Side-chain edits in a minibinder against a neoverrucotoxin subunit beta-like protein

A surface that mixes aromatic rings, charges and exposed loop backbone poses a chemical problem: a binder must cover its nonpolar parts while compensating any polar group it strips of water. Here that surface belonged to a neoverrucotoxin subunit beta-like protein from ray-finned fish (Actinopteri), possibly a single domain of it, and the binder was 74 residues long. All structures and effects on binding came from a computer model, and none was measured.

Target sequence: MLSSDACDLTHDLNTVCSALYLSEGNRKVKFKGVTKPYPDHPKRFARWLQVLCREGLSARCYWEIEWCVGVASLGVAYKGMSRKGSGIDSLLGHNDKSWCLWCFGSSSSSAWHNNNETVIPALRSPRVGVFLDWPAGTLSFYSVSSDAMTLLHTFHTTFTQPLYPGFRLGGYGSSVSIRQLE

Starting binder sequence: MIELSKEVAEKIAKEFEKYKKKKKNVALNIPPSPDDEDDGDFYEVFFNKDDKVKIFYNNEYLEMKFEEFKKLLQ

Structure prediction before any mutation:
């Protein structure tokens, strides 16, 4: 059912932090610990290991993420989110311009918006589904396995601008892949 | 396990004292050595409203009450 709302997403090379490496047609981002010589850009994250997707979403959209190793944040942000600072204004979910699911292995998870934490059950799978219903003002996260989808959290709000999917990595060798849905 | 140099631990304590009266969540990244390059190698340090410090590094984390953290500096 959600697959009928599937979105084809790619990471935006102009936003990616220089410590991150994009591959697989800009669908995979990885932290290798080696700085890439990306050109300077006003929209590039400077201090947090983050990237946004190219697509600004304002309709119904479903995408799936597979992540491995360590810490990840998976979410969405308005275009105007700060990029250069080392504080919460540039950190996904920790300001009023972004929403995310924060994941630490299979140990703990929480949902973040506007620097407020909601603790949620730990993930049981490295695969997360995200459903944005922009007109309805909801953003939902699912733990996805071969057999089931389990709702983890839903944000309820009024969205006022297009939302860009985004990701943060937190450990050497960690990666996030946007899954190709069929 | 997360291991902190005395220099990094002292910086964390200093930042906590600076922000404790604000009564909000605070997040910082702190390189393992302040003289080294910005290559994405950071401690991710969080102070929450409950006087706890959380530190994430290299796929591990440490969480404790700040008063307990301060005892490690003595």
């Amino acid at each position: 059912m959600l697959s009928s709302d599937a979105c084809d997403l790619t990471h935006d090379l102009n936003t990616v932090c220089s410590a991150l490496y994009l591959s697989e047609g800009n669908r995979k981002v990885k932290f290798k610990g080696v700085t890439k010589p990306y050109p300077d850009h006003p929209k590039r994250f400077a201090r947090w290991l983050q990237v946004l997707c190219r697509e600004g979403l304002s309709a119904r959209c479903y995408w799936e993420i597979e992540w491995c190793v360590g810490v990840a944040s998976l979410g969405v942000a308005y275009k105007g989110m700060s990029r250069k600072g080392s504080g919460i204004d540039s950190l996904l979910g920790h300001n009023d311009k972004s929403w995310c699911l924060w994941c630490f292995g299979s140990s703990s998870s929480s949902a973040w918006h506007n620097n407020n934490e909601t603790v949620i059950p730990a993930l049981r799978s490295p695969r997360v589904g995200v459903f944005l219903d922009w007109p309805a003002g909801t953003l939902s996260f699912y733990s996805v396995s071969s057999d089931a989808m389990t709702l983890l959290h839903t944000f309820h709000t009024t969205f006022t601008q297009p939302l860009y999917p985004g990701f943060r990595l937190g450990g050497y060798g960690s990666s996030v892949s946007i899954r190709q849905l069929e | 396990m997360i291991e902190l140099s005395k220099e990094v631990a002292e910086k964390i304590a200093k930042e906590f004292e600076k922000y404790k009266k604000k009564k909000k969540n605070v997040a910082l990244n702190i390189p393992p050595s302040p003289d080294d390059e910005d290559d994405g190698d950071f401690y991710e340090v969080f102070f929450n409203k409950d006087d706890k410090v959380k530190i994430f590094y290299n796929n591990e984390y440490l969480e404790m009450k700040f008063e307990e953290f301060k005892k490690l500096l003595q």

Each candidate was made from, and compared with, the best design so far, called the template.

The first candidate changed E to V at position 44, in the binder's second strand, and came out behind in the prediction. The edit exchanged a carboxylate for a small nonpolar branch, but neither design could be placed reliably on the target, so no contacts explained the result.

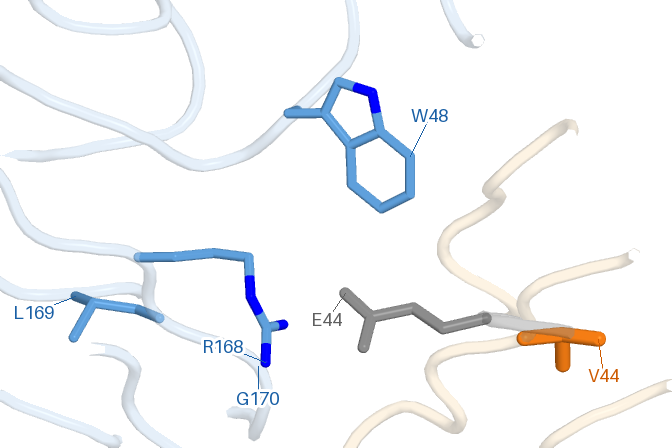
E to V at position 44, with the old side chain gray, the new one orange and target W48, R168, L169 and G170 blue. In every panel, a dashed line is a polar contact in that particular model; only those that persist from model to model count as bonds in the text.

Changing F to H at position 46, in the same strand, put the next candidate ahead in the prediction and made it the template. The binder now had a defined placement, with H46 against target W102. Histidine keeps a flat ring but is smaller and more polar, which may have suited this spot beside the tryptophan.

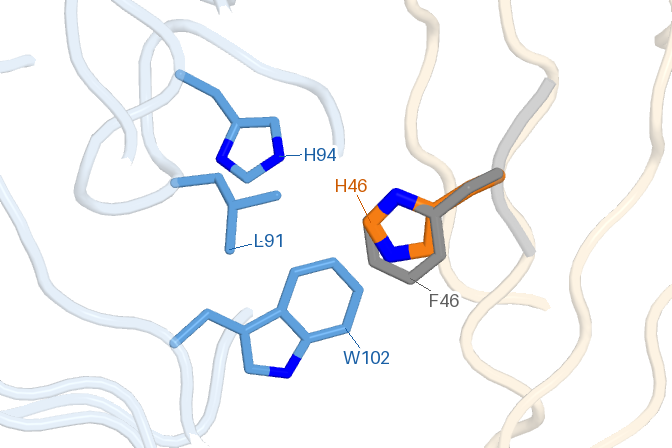
F to H at position 46, with target L91, H94 and W102.

F to V at position 56, in the third strand, came out ahead in the prediction and was kept. The phenylalanine had rested on target W102 and F104, whereas valine met only W102. Meanwhile binder N59 gained hydrogen bonds to the backbone of target V71 and G170 and contact with G171. The smaller side chain perhaps let this binder loop settle closer.

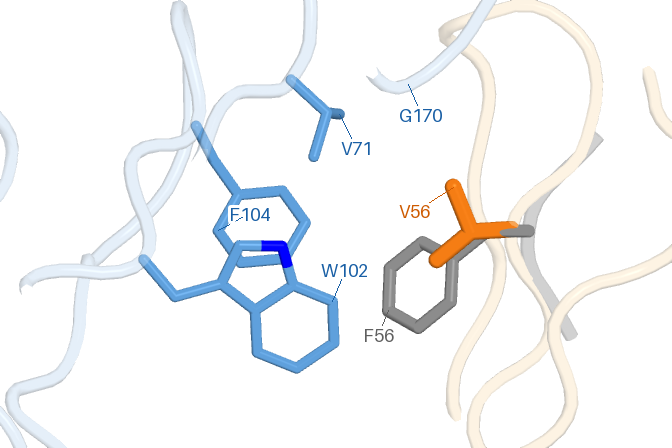
F to V at position 56, with target V71, W102, F104 and G170.

A candidate combining A to K at position 27, in the first strand, with E to A at position 44 came out far behind in the prediction. In the template, A27 grazed target W48, I88 and their neighbours, while E44 lay against W48 and formed a salt bridge with target R168. The candidate had no reliable placement, which could reflect crowding by lysine, the missing charge pair, or both.

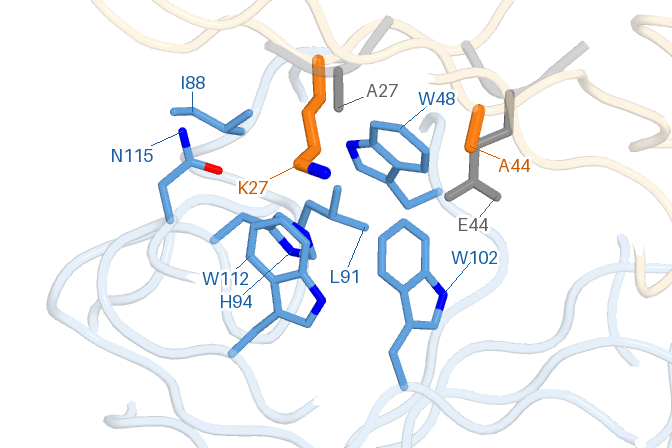
A to K at position 27 and E to A at position 44, with target W48, I88, L91 and W102.

With N to Y at loop position 25, E to R at position 44 and Y to T at position 61 in the fourth strand, the binder fell far behind in the prediction. N25 had touched target W112 and hydrogen-bonded with target N115, and Y61 had covered target F104. No dependable placement remained. An arginine facing target R168 would be expected to repel it, although that edit was not isolated.

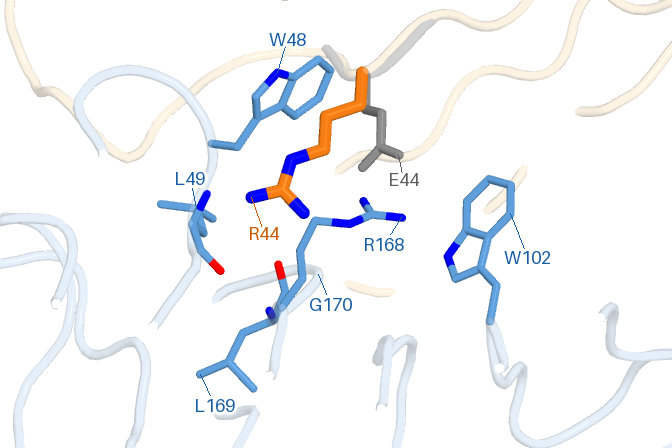
E to R at position 44, laid onto the template's pose, with target W48, W102 and R168.

L to I at position 28, in the first strand, together with D to E at loop position 41, came out behind in the prediction. Leucine and isoleucine alike only brushed target W48 and S86. The longer glutamate gained packing and a hydrogen bond with target Y172, which aspartate had scarcely reached, so the contacts did not account for the setback.

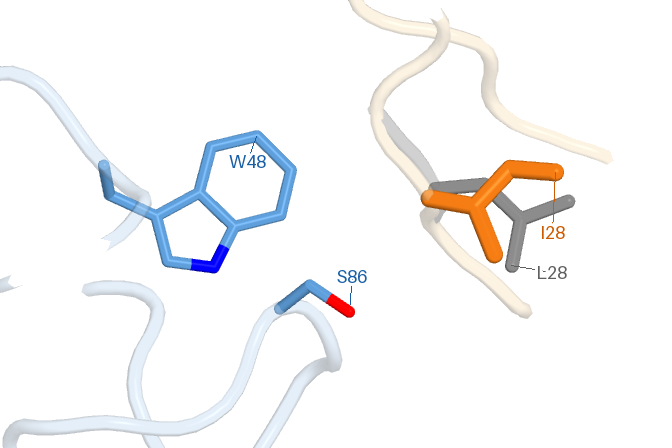
L to I at position 28, with target W48 and S86.

The next candidate paired N to Q at position 29, in the first strand, with Y to M at position 61. It came out far ahead in the prediction and became the template. Glutamine preserved the hydrogen bonds to the side chain and backbone of target R47 and extended the packing from target W48 to R47 and S86. Methionine took over the contact with target F104. Elsewhere, binder E44 reached target W102, binder H46 reached target H94, and binder K54 formed a salt bridge with target E117. The two flexible side chains may have let the sheet seat better, but neither could be credited alone.

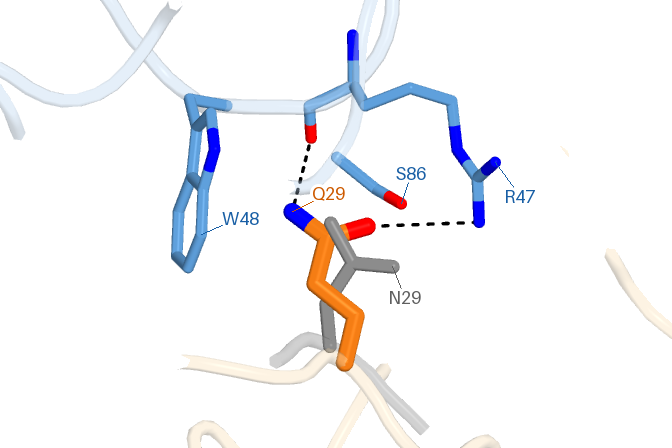
N to Q at position 29, with target R47, W48 and S86.

Combining L to I at position 28, E to Q at position 44 and K to L at position 54, in the third strand, left a candidate far behind in the prediction. It could not be placed with confidence. L28 had hardly met the target, but E44 and K54 had both touched target W102 and paired with target R168 and E117, respectively. Removing both salt bridges was a plausible cause.

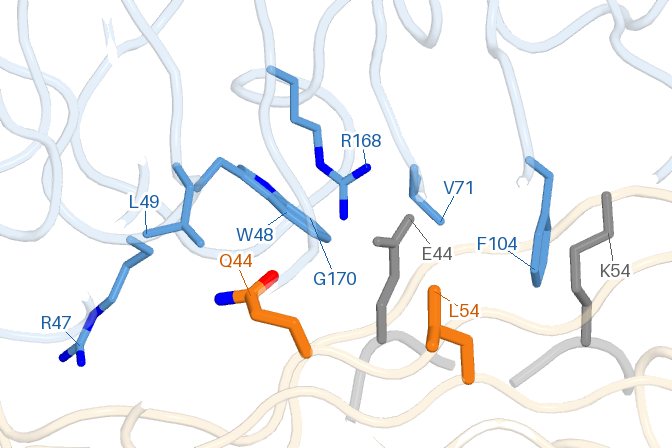
E to Q at position 44 and K to L at position 54, with target W48, F104 and R168.

On its own, E to M at position 44 came out far behind in the prediction. Methionine touched target L91 and W102 but gave up W48 and the salt bridge to R168. The binder shifted, and its S33 and P34 met target R47 while its Q29 lost hold of that side chain. This single edit suggested that nonpolar packing could not replace the carboxylate in aligning the binder.

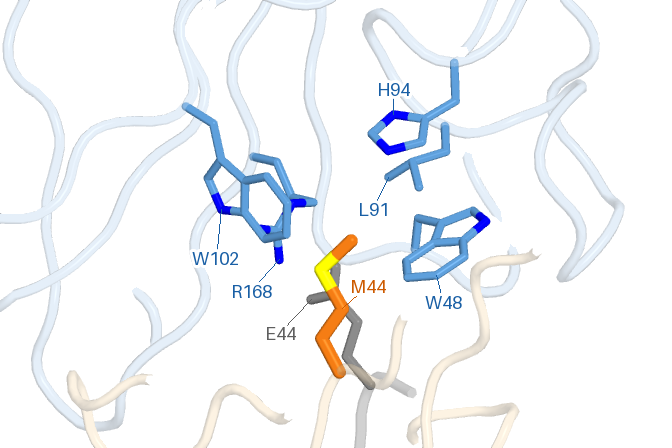
E to M at position 44, with target W48, L91, W102 and R168.

G to I at loop position 40, H to W at position 46 and K to S at position 54 together finished far behind in the prediction. Isoleucine lay against target A19, V34 and T35, where glycine had offered little. However, tryptophan met target L91 and H94 without reaching W102, and serine held neither W102 nor E117. Binder E44 and V56 also left target W102, whose uncovering may have outweighed the added loop packing.

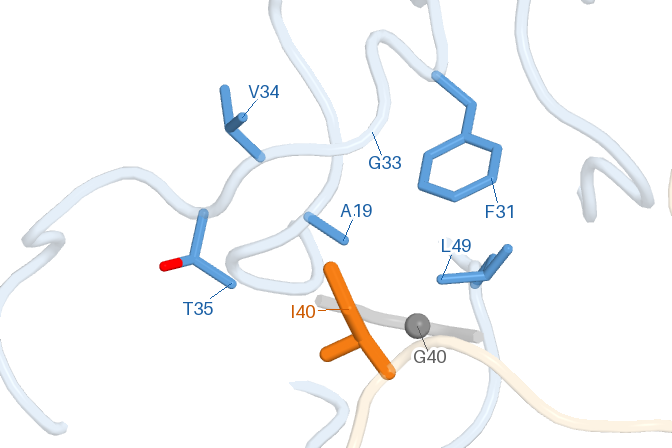
G to I at position 40, with target A19, V34 and T35.

Another candidate carried G to F at position 40, K to R at position 54 and N to G at loop position 59. It came out ahead in the prediction, and all three edits were carried forward. Phenylalanine spanned target C17, A19, T35, R47 and L49, while arginine retained target W102 and the salt bridge to E117. Glycine surrendered the asparagine's hydrogen bonds to the target backbone, and binder N25 lost its bonds to target N115, but binder D38 and D39 gained hydrogen bonds to target Y172 and R47, respectively. The new ring may have offset the losses, though its share was not isolated.

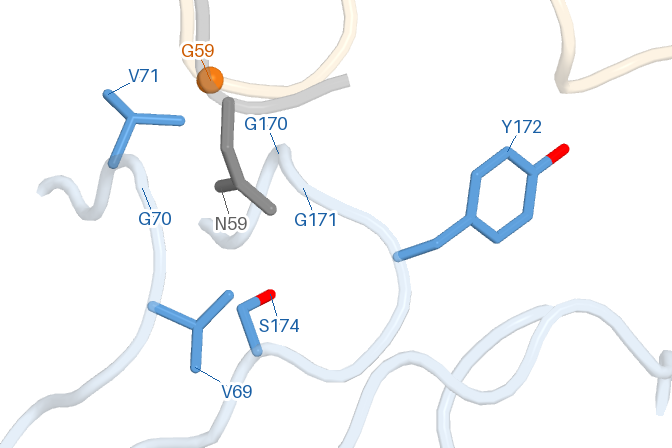
N to G at position 59, with target V71, G170, G171 and Y172.

N to E at loop position 58 came out about level in the prediction and was not adopted. Both side chains hydrogen-bonded to the backbone of target Y172. Glutamate added packing there while binder H46 lost touch with target H94, possibly an even exchange.

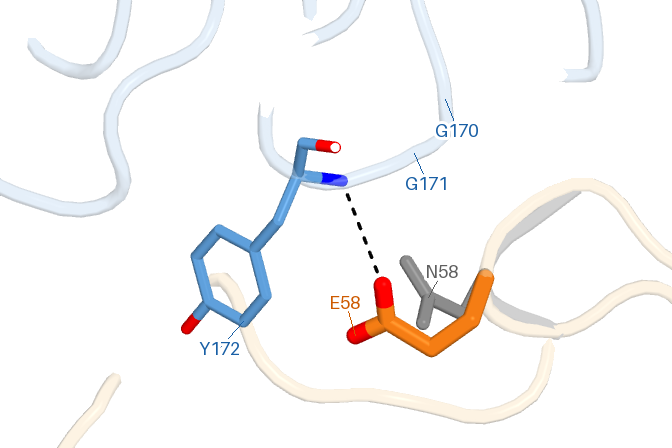
N to E at position 58, with target G170, G171 and Y172.

After D to E at loop position 39, the prediction was essentially unchanged, and the template stayed. A salt bridge to target R47 replaced a hydrogen bond from the binder's backbone to the same residue, apparently one polar link for another of similar worth.

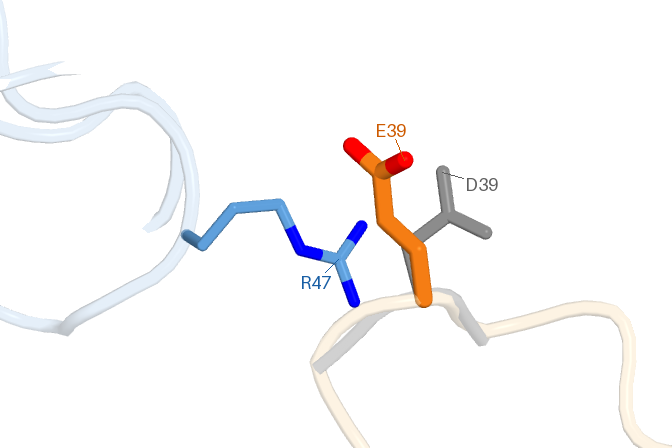
D to E at position 39, with target R47.

F to Y at position 40 with E to Q at position 44 came out behind in the prediction. Tyrosine gained target V34 and a hydrogen bond to the backbone of A46, but left T35 and L49. Glutamine lost target W102 and exchanged the salt bridge for hydrogen bonds to R168 and the backbone of L169. A neutral amide was probably a poorer partner for arginine, although either edit could have been responsible.

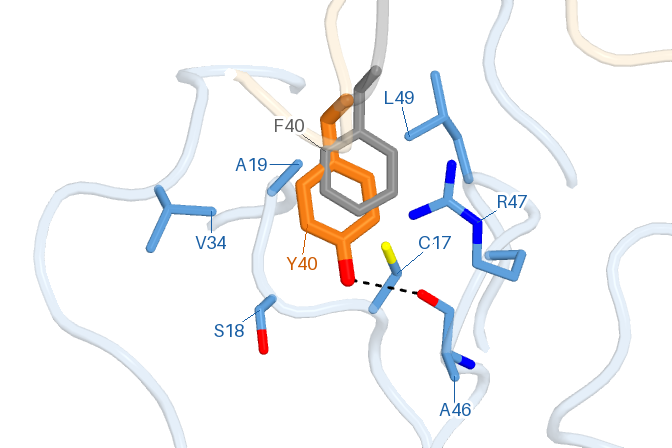
F to Y at position 40, with target C17, A19, V34, A46 and R47.

A candidate with F to I at position 40 and G to D at position 59 trailed the template in the prediction. Isoleucine touched target A19, F31 and T35 but missed C17, R47 and L49. Aspartate leaned on target G70, which glycine had only skimmed, and binder D38, D39 and N58 lost hydrogen bonds to the target. Either edit might have unsettled these loops.

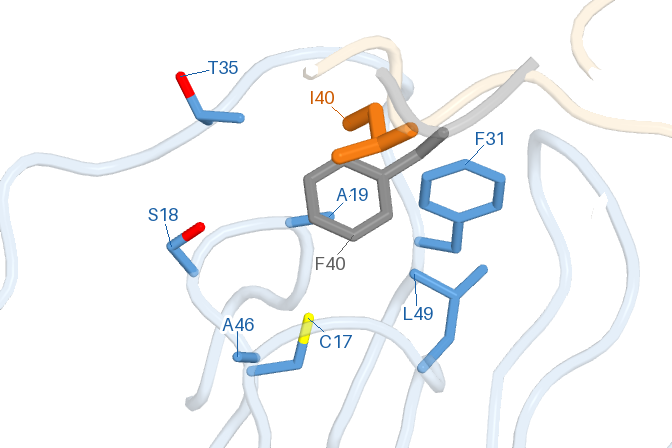
F to I at position 40, with target C17, A19, F31, T35 and L49.

The best design overall was the template produced by the edits at positions 40, 54 and 59. It differed from the start by Q29, F40, H46, R54, V56, G59 and M61, and came out far ahead of it in the prediction, with a confidently modelled interface.

Final binder sequence: MIELSKEVAEKIAKEFEKYKKKKKNVALQIPPSPDDEDDFDFYEVHFNKDDKVRIVYNGEMLEMKFEEFKKLLQ

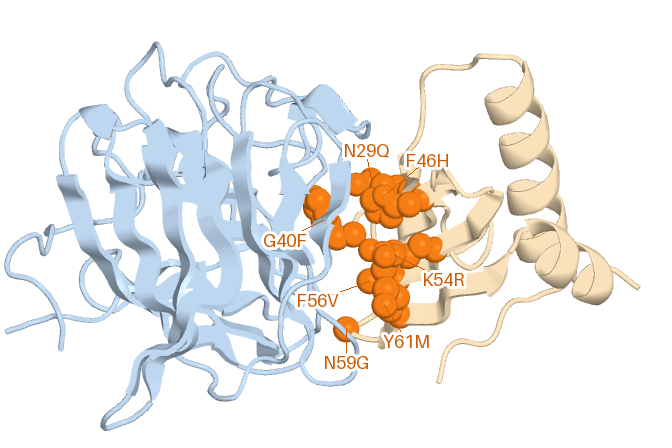
The final complex, with the target pale blue, the binder pale orange and side chains that differ from the start as orange spheres.

Above all, the predictions favored glutamate at binder position 44, paired with target R168 and lying against W48 and W102. Every candidate that replaced it fell behind. They also favored modest side chains over target W102 and F104: histidine at position 46 and valine at 56 each outdid phenylalanine. With support only from combined edits, the preferred design had methionine at 61 on target F104, glutamine at 29 bonding to target R47, a long positive side chain at 54 facing target E117, and phenylalanine at 40 among the target's loops. Glutamate at position 39 or 58 brought no predicted benefit. The changes to avoid were removing or reversing the charge at 44 and, less certainly, removing the charge at 54 or adding peripheral contacts at the expense of those on target W102.